The target is a bacterial URI domain-containing putative endonuclease.

Target sequence: MPENSFPWFVYILRCKDNSLYTGITTNPDQRLLEHNHSTKGAKYTRGRRPVYLVYIEQQDSRSLASSREYAIKRLNRTDKEALIRDFEFSKI

Starting nanobody, numbered sequentially: QVQLQESGGGLVQPGGSLRLSCAASGFTISDSAMSWVRQAPGEGREWVSYIRRIDDRTYYADSVKGRFTIARDNVKNTLYLLMDSLKSDDTAVYYCARHRTTLEVDSDSPANVVWGQGTQVTVSS

A model of the two together, with the target as the first chain:
């Protein structure tokens, strides 16, 4: 199935209630739009709009992105917040 | 009507440099994530570089990191790929791609991507 035509991204959304949602996609900008404005987002985020993209990283394949997604979902809140802070710092 | 037109390809010696251009019409280039994808003879398409819509964050395949730079020029409505330190392995047709930001097409659908016609890059002594 998926080719190397595009990178895979693992991302974290911050929801209105300050909860965090983790997912994967090949198009983070469009996926954020879906989470905020479409039934094709997730039930979790649909009830917690607006949501904001606060973390993103590339992965070489869907399989690696899925594994990383699972690993991030198992982190405690303190460690997830650390990922987000490091990401914000790398923008500088 | 949305169109992407690549240019700037050609024959270059190993170690040389090229700048590819992708002129966009029918949309504002800053409104979409954009990417460069290449296809070597007899091979599938391989992503090269990707630039996000929102914060212009850039991403590169490991094979081109440190050698290639993606950039967009919003005044000229044009996407660039600056290629340095070219190698024979970089020989390919290079395509510009637009990733739509619209609710009309699912983010995981092939229809979410608009492709240019491609420009040939040949690295040969």
């Amino acid at each position: 199935m998926p080719e190397n035509s595009f990178p895979w991204f693992v991302y974290i959304l911050r929801c209105k209630d300050n909860s965090l949602y983790t997912g994967i996609t090949t198009n983070p900008d469009q996926r954020l739009l879906e989470h905020n404005h479409s039934t094709k987002g997730a039930k979790y985020t649909r009830g917690r709009r607006p949501v904001y993209l606060v973390y993103i990283e590339q992965q070489d394949s869907r399989s690696l992105a899925s594994s990383r997604e699972y690993a991030i979902k198992r982190l405690n809140r303190t460690d997830k917040e650390a990922l987000i802070r490091d990401f914000e710092f790398s923008k500088i | 009507q949305v169109q992407l037109q690549e240019s700037g390809g050609g024959l270059v010696q190993p170690g040389g440099s090229l700048r590819l251009s992708c002129a966009a019409s029918g949309f504002t280039i800053s409104d979409s994530a954009m990417s460069w994808v290449r296809q070597a003879p007899g091979e599938g398409r391989e992503w090269v570089s990707y630039i996000r819509r929102i914060d212009d964050r850039t991403y590169y395949a490991d094979s081109v990191k440190g050698r290639f730079t993606i950039a967009r020029d919003n005044v000229k409505n044009t996407l660039y790929l600056l290629m340095d330190s070219l190698k024979s392995d970089d020989t390919a047709v290079y395509y510009c791609a637009r990733h739509r930001t619209t609710l009309e097409v699912d983010s995981d659908s092939p229809a979410n991507v608009v492709w240019g016609q491609g420009t040939q890059v040949t690295v040969s002594s």

All structures and outcomes here are computed predictions rather than measurements, and real binding may differ.

## Smaller residues in CDR3

What does Thr102→Ser/Val105→Gly do to the binder? Predicted binding is improved, and this mutant becomes the template on which further substitutions are made. Both positions hydrogen-bond to target Gln30 through their backbones, before and after, so those bonds need no branched side chain. Binder Asp106 loses its salt bridge to target Lys40, and the contacts do not explain the gain.

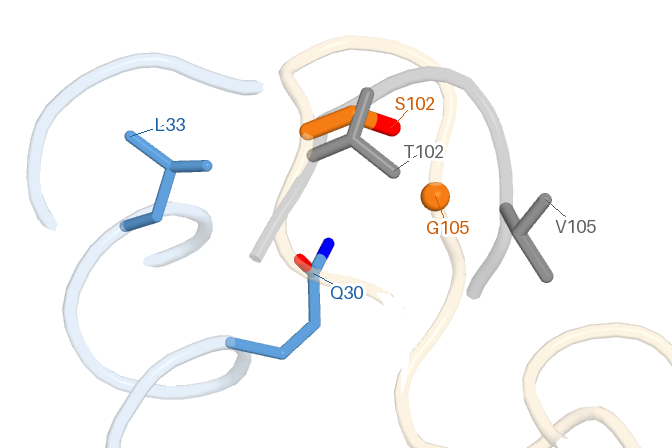
Thr102→Ser/Val105→Gly near target Gln30 and Leu33, with old side chains gray, new ones orange and target residues blue. Throughout, dashed lines are the polar contacts of just the one model drawn; the text follows the consensus of the predictions, so the two can differ.

## Positions 54, 105 and 107

How does Ile54→Trp/Gly105→Asp/Ser107→Asn fare? It ranks far worse, with no reliable placement on the target. In the template, Ile54 rests against target Asp29 and Ser107 hydrogen-bonds to target Glu34. Added bulk and negative charge may suit this acidic surface poorly.

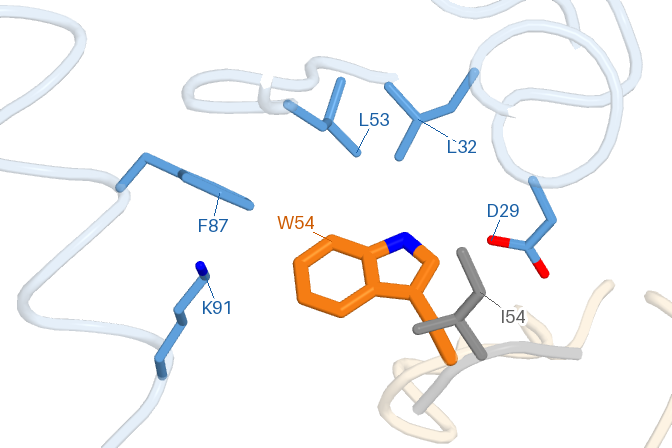
Ile54→Trp among target Asp29, Leu32 and Leu53.

## Positions 50, 53 and 106

And Tyr50→Gly/Arg53→His/Asp106→Thr? Predicted binding is greatly reduced, and the pose becomes uncertain. Tyr50 ordinarily lies against target Pro7 and Phe9, while Arg53 meets target Asp29 and Asp106 meets target Lys40. Removing a ring from a hydrophobic patch is a plausible cause, though it is not tested alone.

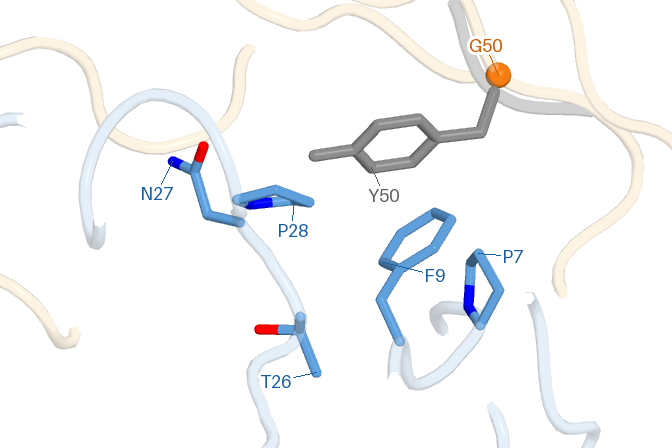
Tyr50→Gly, laid onto the template's pose, near target Pro7, Phe9 and Thr26.

## Positions 33 and 57

What follows from Ala33→Gly/Arg57→Leu? This mutant ranks far worse. Locally little changes: position 33 still grazes target Asp29, and leucine meets target Phe87 and Lys91 as arginine does. Farther off, binder Trp47 loses its backbone hydrogen bond to target Asn4, and binder Tyr50 trades target Pro7 for Pro28. These shifts give no clear reason for so large a drop.

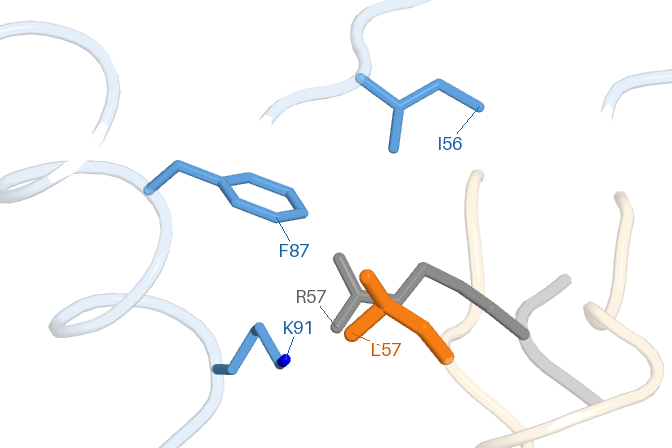
Arg57→Leu beside target Ile56, Phe87 and Lys91.

## Positions 54 and 102

Where does Ile54→His/Ser102→Leu rank? Worse than the template. Leu102 keeps the backbone bond to target Gln30, but His54 gives up isoleucine's packing against target Asp29 and finds no lasting partner. Binder Tyr50 also loses its hydrogen bond to target Thr26, suggesting a looser fit of CDR2.

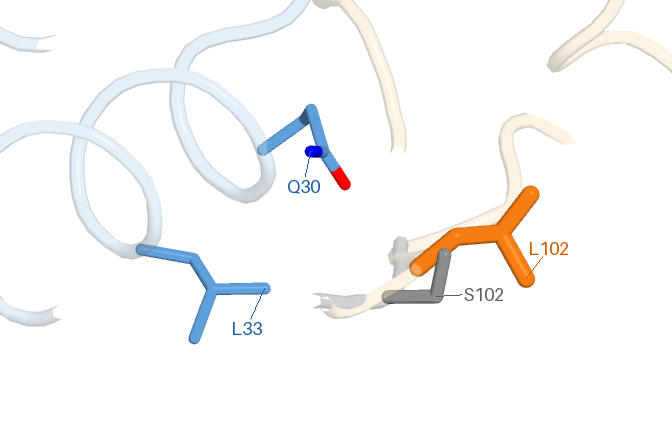
Ser102→Leu beside target Gln30 and Leu33.

## Positions 59 and 102

Does Tyr59→Ser/Ser102→Asp help or hurt? It makes a much poorer predicted binder, which cannot be placed with confidence. Serine probably cannot replace the Tyr59 ring against target Phe9 and Gln58. Aspartate also brings a charge to the contact with target Gln30, on a helix that already carries acidic residues.

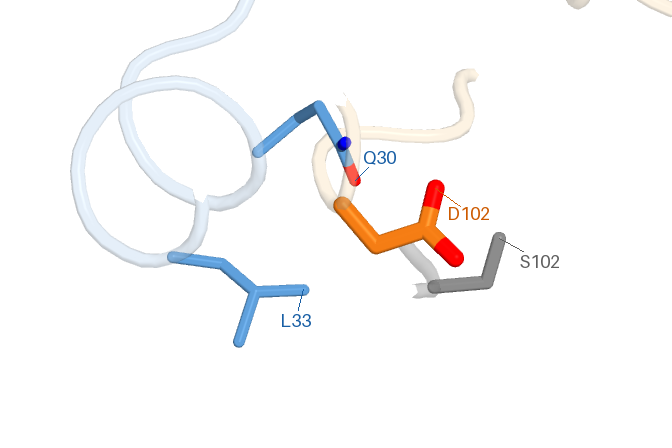
Ser102→Asp, superimposed on the template's pose, near target Gln30 and Leu33.

## Positions 53, 59 and 105

What about Arg53→Lys/Tyr59→Thr/Gly105→Ala? Predicted binding is sharply reduced, and no dependable pose emerges. The substitutions at 53 and 105, which face target Asp29 and Gln30, are chemically modest. Suspicion therefore falls on losing the aromatic contact with target Phe9, although alanine could also restrict the loop.

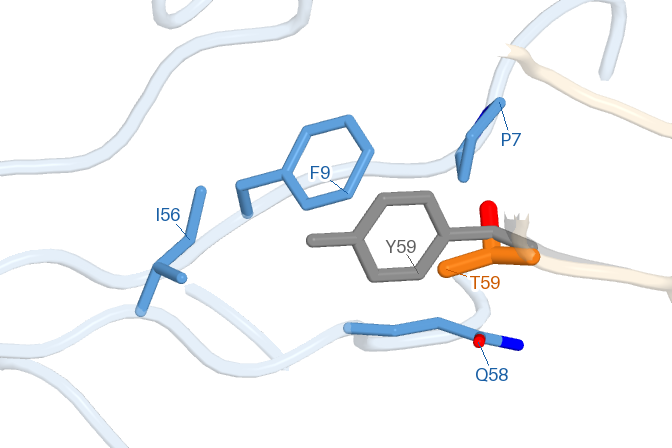
Tyr59→Thr, laid onto the template's pose, near target Phe9 and Gln58.

## Positions 35 and 102

How does Ser35→Asn/Ser102→Leu compare? It ranks far worse, and its position on the target is unresolved. Ser35 only brushes target Phe6 in the template. Since Leu102 keeps a pose and its bond to target Gln30 when paired with His54, the larger Asn35 may be the difficulty here.

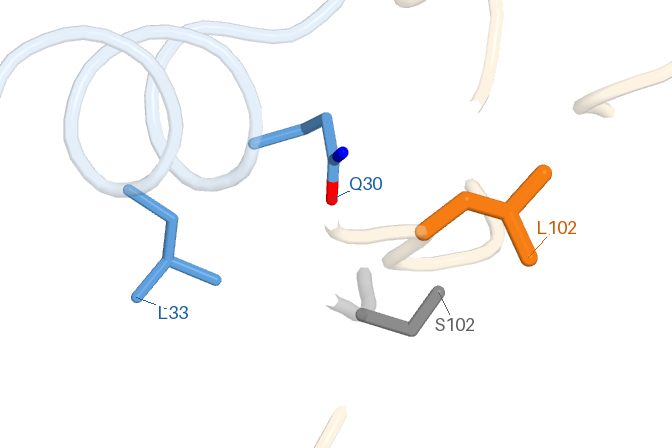
Ser102→Leu with target Gln30 and Leu33.

## Charge across the three loops

What happens with Ser32→Asp/Arg52→Leu/Arg100→Leu? The mutant is a better predicted binder and becomes the template. Position 52 exchanges a salt bridge to target Asp29 and contact with target Ile56 for packing against target Pro28. Leu100 loses a backbone bond to target Asn27, and position 32 has no stable contact either way. Leucine against the nonpolar proline ring may repay the lost polar bonds, which must compete with water, but the credit belongs to the set.

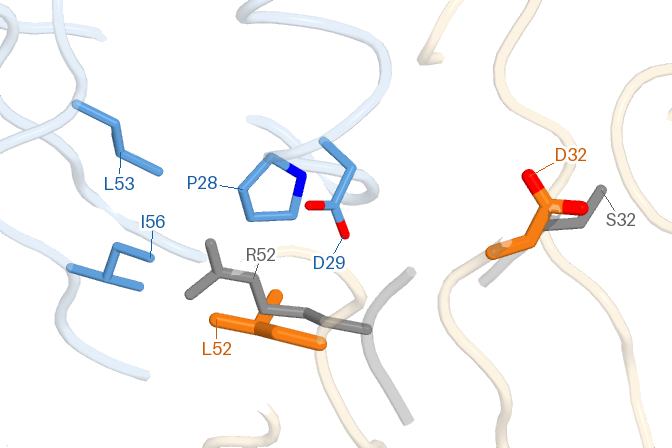
Arg52→Leu/Ser32→Asp with target Pro28, Asp29 and Ile56.

## Positions 104 and 112

Does Glu104→Asp/Asn112→His matter? Yes, predicted binding is reduced. Position 104 skims target Lys40 with either side chain, and His112 loses only a faint touch on target Gln30. Such small differences leave the result unexplained.

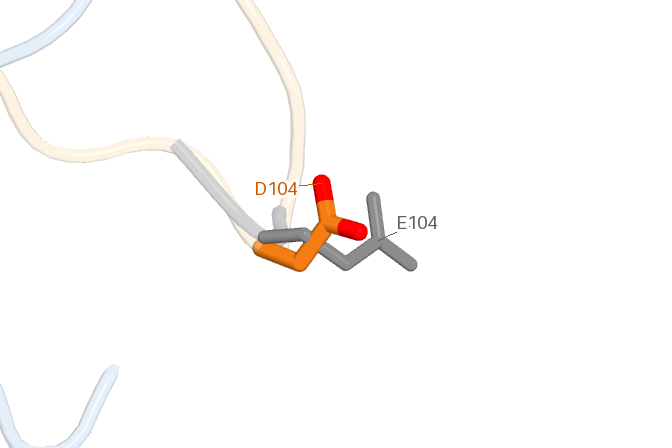
Glu104→Asp, with no target residue close enough to draw.

## Positions 100 and 106

What is the effect of Leu100→Arg/Asp106→Pro? The pair ranks worse. Position 100 stays in marginal contact, while Pro106 lets go of target Lys40. Binder Leu103 leaves target His37, and the backbone bond from binder Gly105 moves from target Gln30 to Lys40. Proline's constrained backbone may be reshaping CDR3.

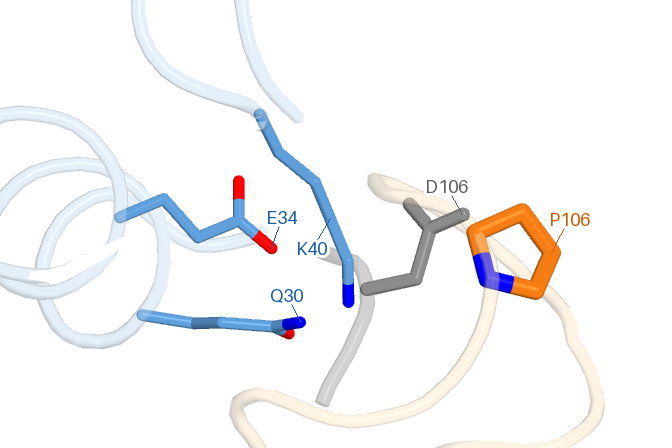
Asp106→Pro near target Gln30, Glu34 and Lys40.

## Positions 54 and 107

How do the rings of Ile54→His/Ser107→Tyr perform? They give a poorer predicted binder. His54 replaces packing on target Asp29 with a side-chain hydrogen bond. Tyr107 spreads across more target surface but loses the hydrogen bonds that Ser107 makes to target Thr26 and Glu34, which suggests that close polar pairing matters more here than coverage.

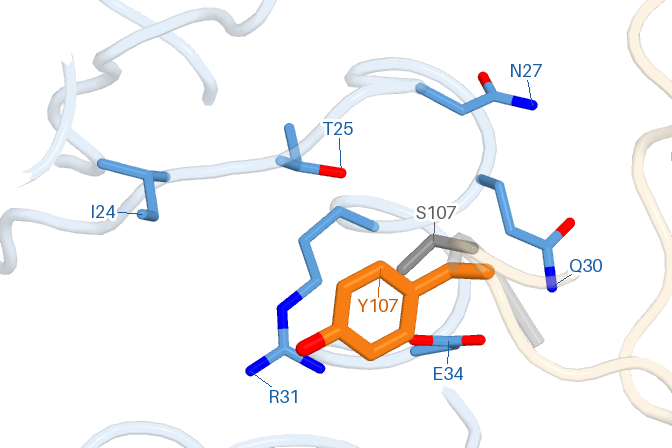
Ser107→Tyr among target Thr25, Gln30, Arg31 and Glu34.

## Positions 52, 102 and 106

What should we expect of Leu52→Arg/Ser102→Phe/Asp106→Leu? Predicted binding is reduced. Arg52 regains the salt bridge to target Asp29 but leaves target Pro28. Phe102 keeps its backbone bond, and Leu106 still touches target Lys40 while removing a like charge near target Glu34. Apparently better charge pairing is not enough, perhaps because packing suffers: binder Leu103 also parts from target Leu33.

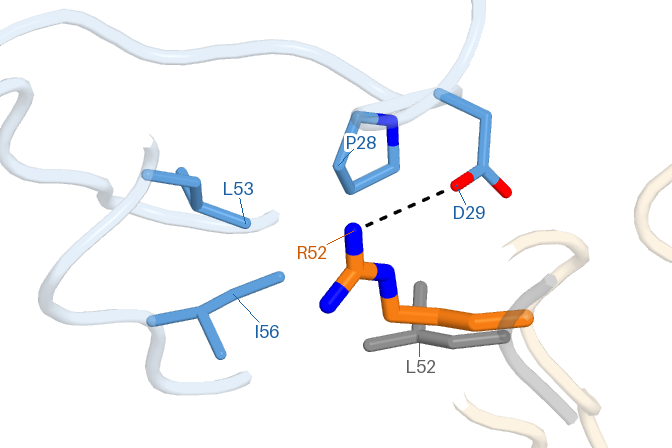
Leu52→Arg beside target Pro28 and Asp29.

## Positions 55, 59 and 107

Which way does Asp55→Lys/Tyr59→His/Ser107→Asn go? It ranks far worse. Lys55 adds a backbone bond to target Lys91, though both are positive, and His59 still meets target Phe9 and Gln58. Asn107 bonds to target Thr25 but abandons all of serine's contacts, including those to target Glu34. That may contribute, as may the separation of binder Asp106 from target Lys40.

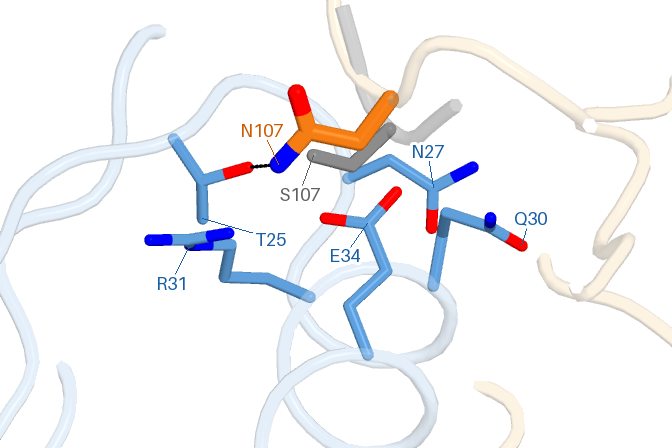
Ser107→Asn near target Thr25, Gln30 and Glu34.

## Positions 33 and 57 again

What does Ala33→Gly/Arg57→Leu do on the present template? Predicted binding is improved, and both substitutions are carried forward. Gly33 now forms a backbone hydrogen bond to target Asp29, which alanine only grazes. Leu57 retains contact with target Phe87 and Lys91, and binder Ile54 reaches target Leu32.

The same pair ranks far worse without Ser32→Asp/Arg52→Leu/Arg100→Leu, so its value depends on the background. Possibly replacing Arg52 frees target Asp29 to meet the binder's backbone.

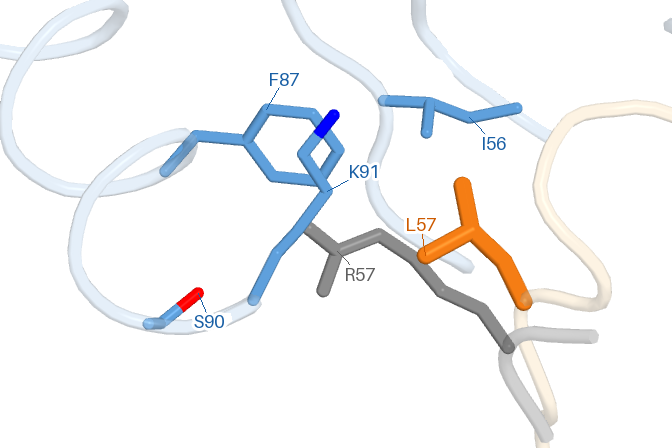
Arg57→Leu near target Phe87, Ser90 and Lys91.

## Positions 52 and 106

How does the new template respond to Leu52→Arg/Asp106→Pro? Predicted binding is greatly reduced. Position 52 shifts from target Pro28 to Ile56, with no salt bridge in return, and Pro106 barely reaches target Lys40. Binder Ile54 loses target Leu32 and Leu53, and binder Val37 loses target Phe6, so weaker hydrophobic packing is a likely cost.

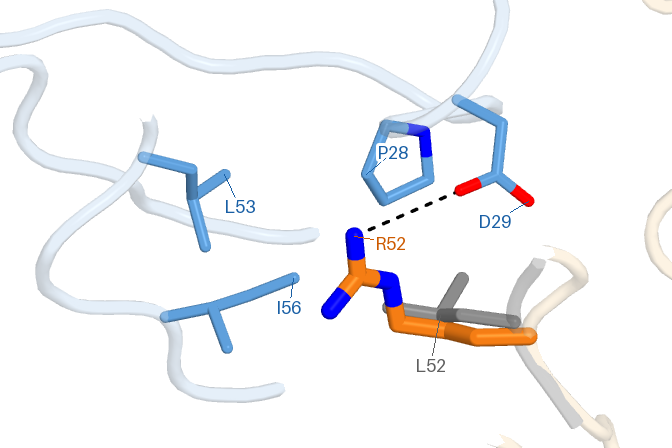
Leu52→Arg among target Pro28, Asp29, Leu53 and Ile56.

## Positions 52, 100 and 106

What comes of Leu52→Asn/Leu100→Ile/Asp106→Glu? The mutant is a much poorer predicted binder, and the template stands. Ile100 gains a backbone bond to target Asn27, but polar Asn52 no longer covers target Pro28. Glu106 only brushes target Lys40, and binder Leu103 leaves target His37. The lost packing seems to outweigh the gains.

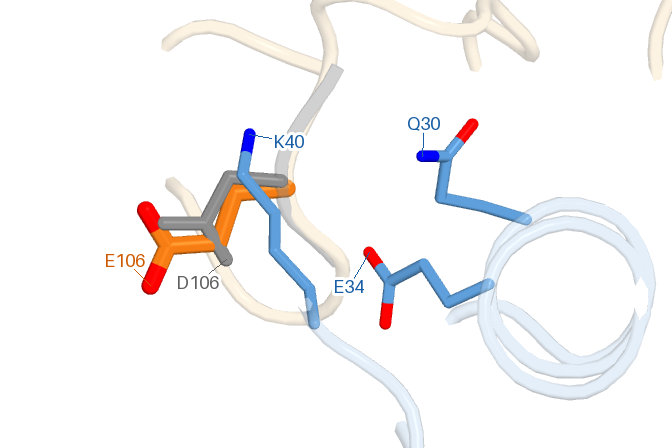
Asp106→Glu beside target Gln30, Glu34 and Lys40.

## What this target wants

The best design ranks far better than the start and carries Ser32→Asp/Ala33→Gly/Arg52→Leu/Arg57→Leu/Arg100→Leu/Thr102→Ser/Val105→Gly.

Its sequence: QVQLQESGGGLVQPGGSLRLSCAASGFTISDDGMSWVRQAPGEGREWVSYILRIDDLTYYADSVKGRFTIARDNVKNTLYLLMDSLKSDDTAVYYCARHLTSLEGDSDSPANVVWGQGTQVTVSS

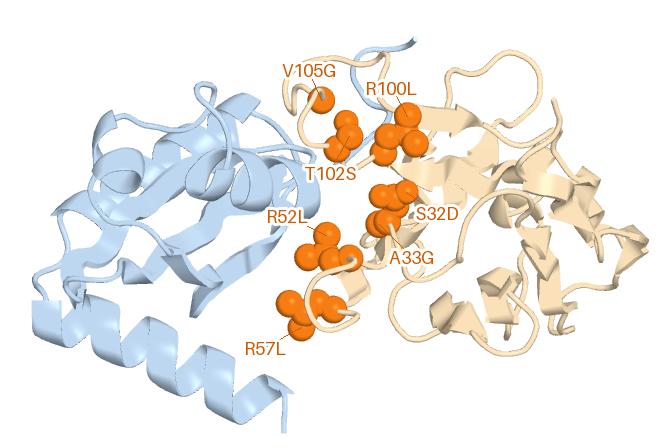
The final complex, with the target pale blue, the binder pale orange and the side chains that differ from the start as orange spheres.

The predictions favor aromatic binder residues, Trp47, Tyr50, Tyr59 and Trp115, over the target patch of Phe6, Pro7 and Phe9. Beside them they favor aliphatic side chains: Leu52 on target Pro28, Ile54 on target Leu32 and Leu53, and Leu57 on target Phe87. Along the target helix bearing Asp29, Gln30 and Glu34, they favor backbone hydrogen bonds from small binder residues, Gly33, Ser102, Gly105 and Ser107, with Asp106 kept against target Lys40.

Mutants rank worse when they replace either interface tyrosine of CDR2, put bulk at 102 or 107, swap Leu52 for a polar residue, or change Ile54 or Asp106. Because substitutions always come in groups, these are patterns to avoid rather than isolated effects, and even the favored Gly33/Leu57 pair helps only in the background carrying Asp32, Leu52 and Leu100.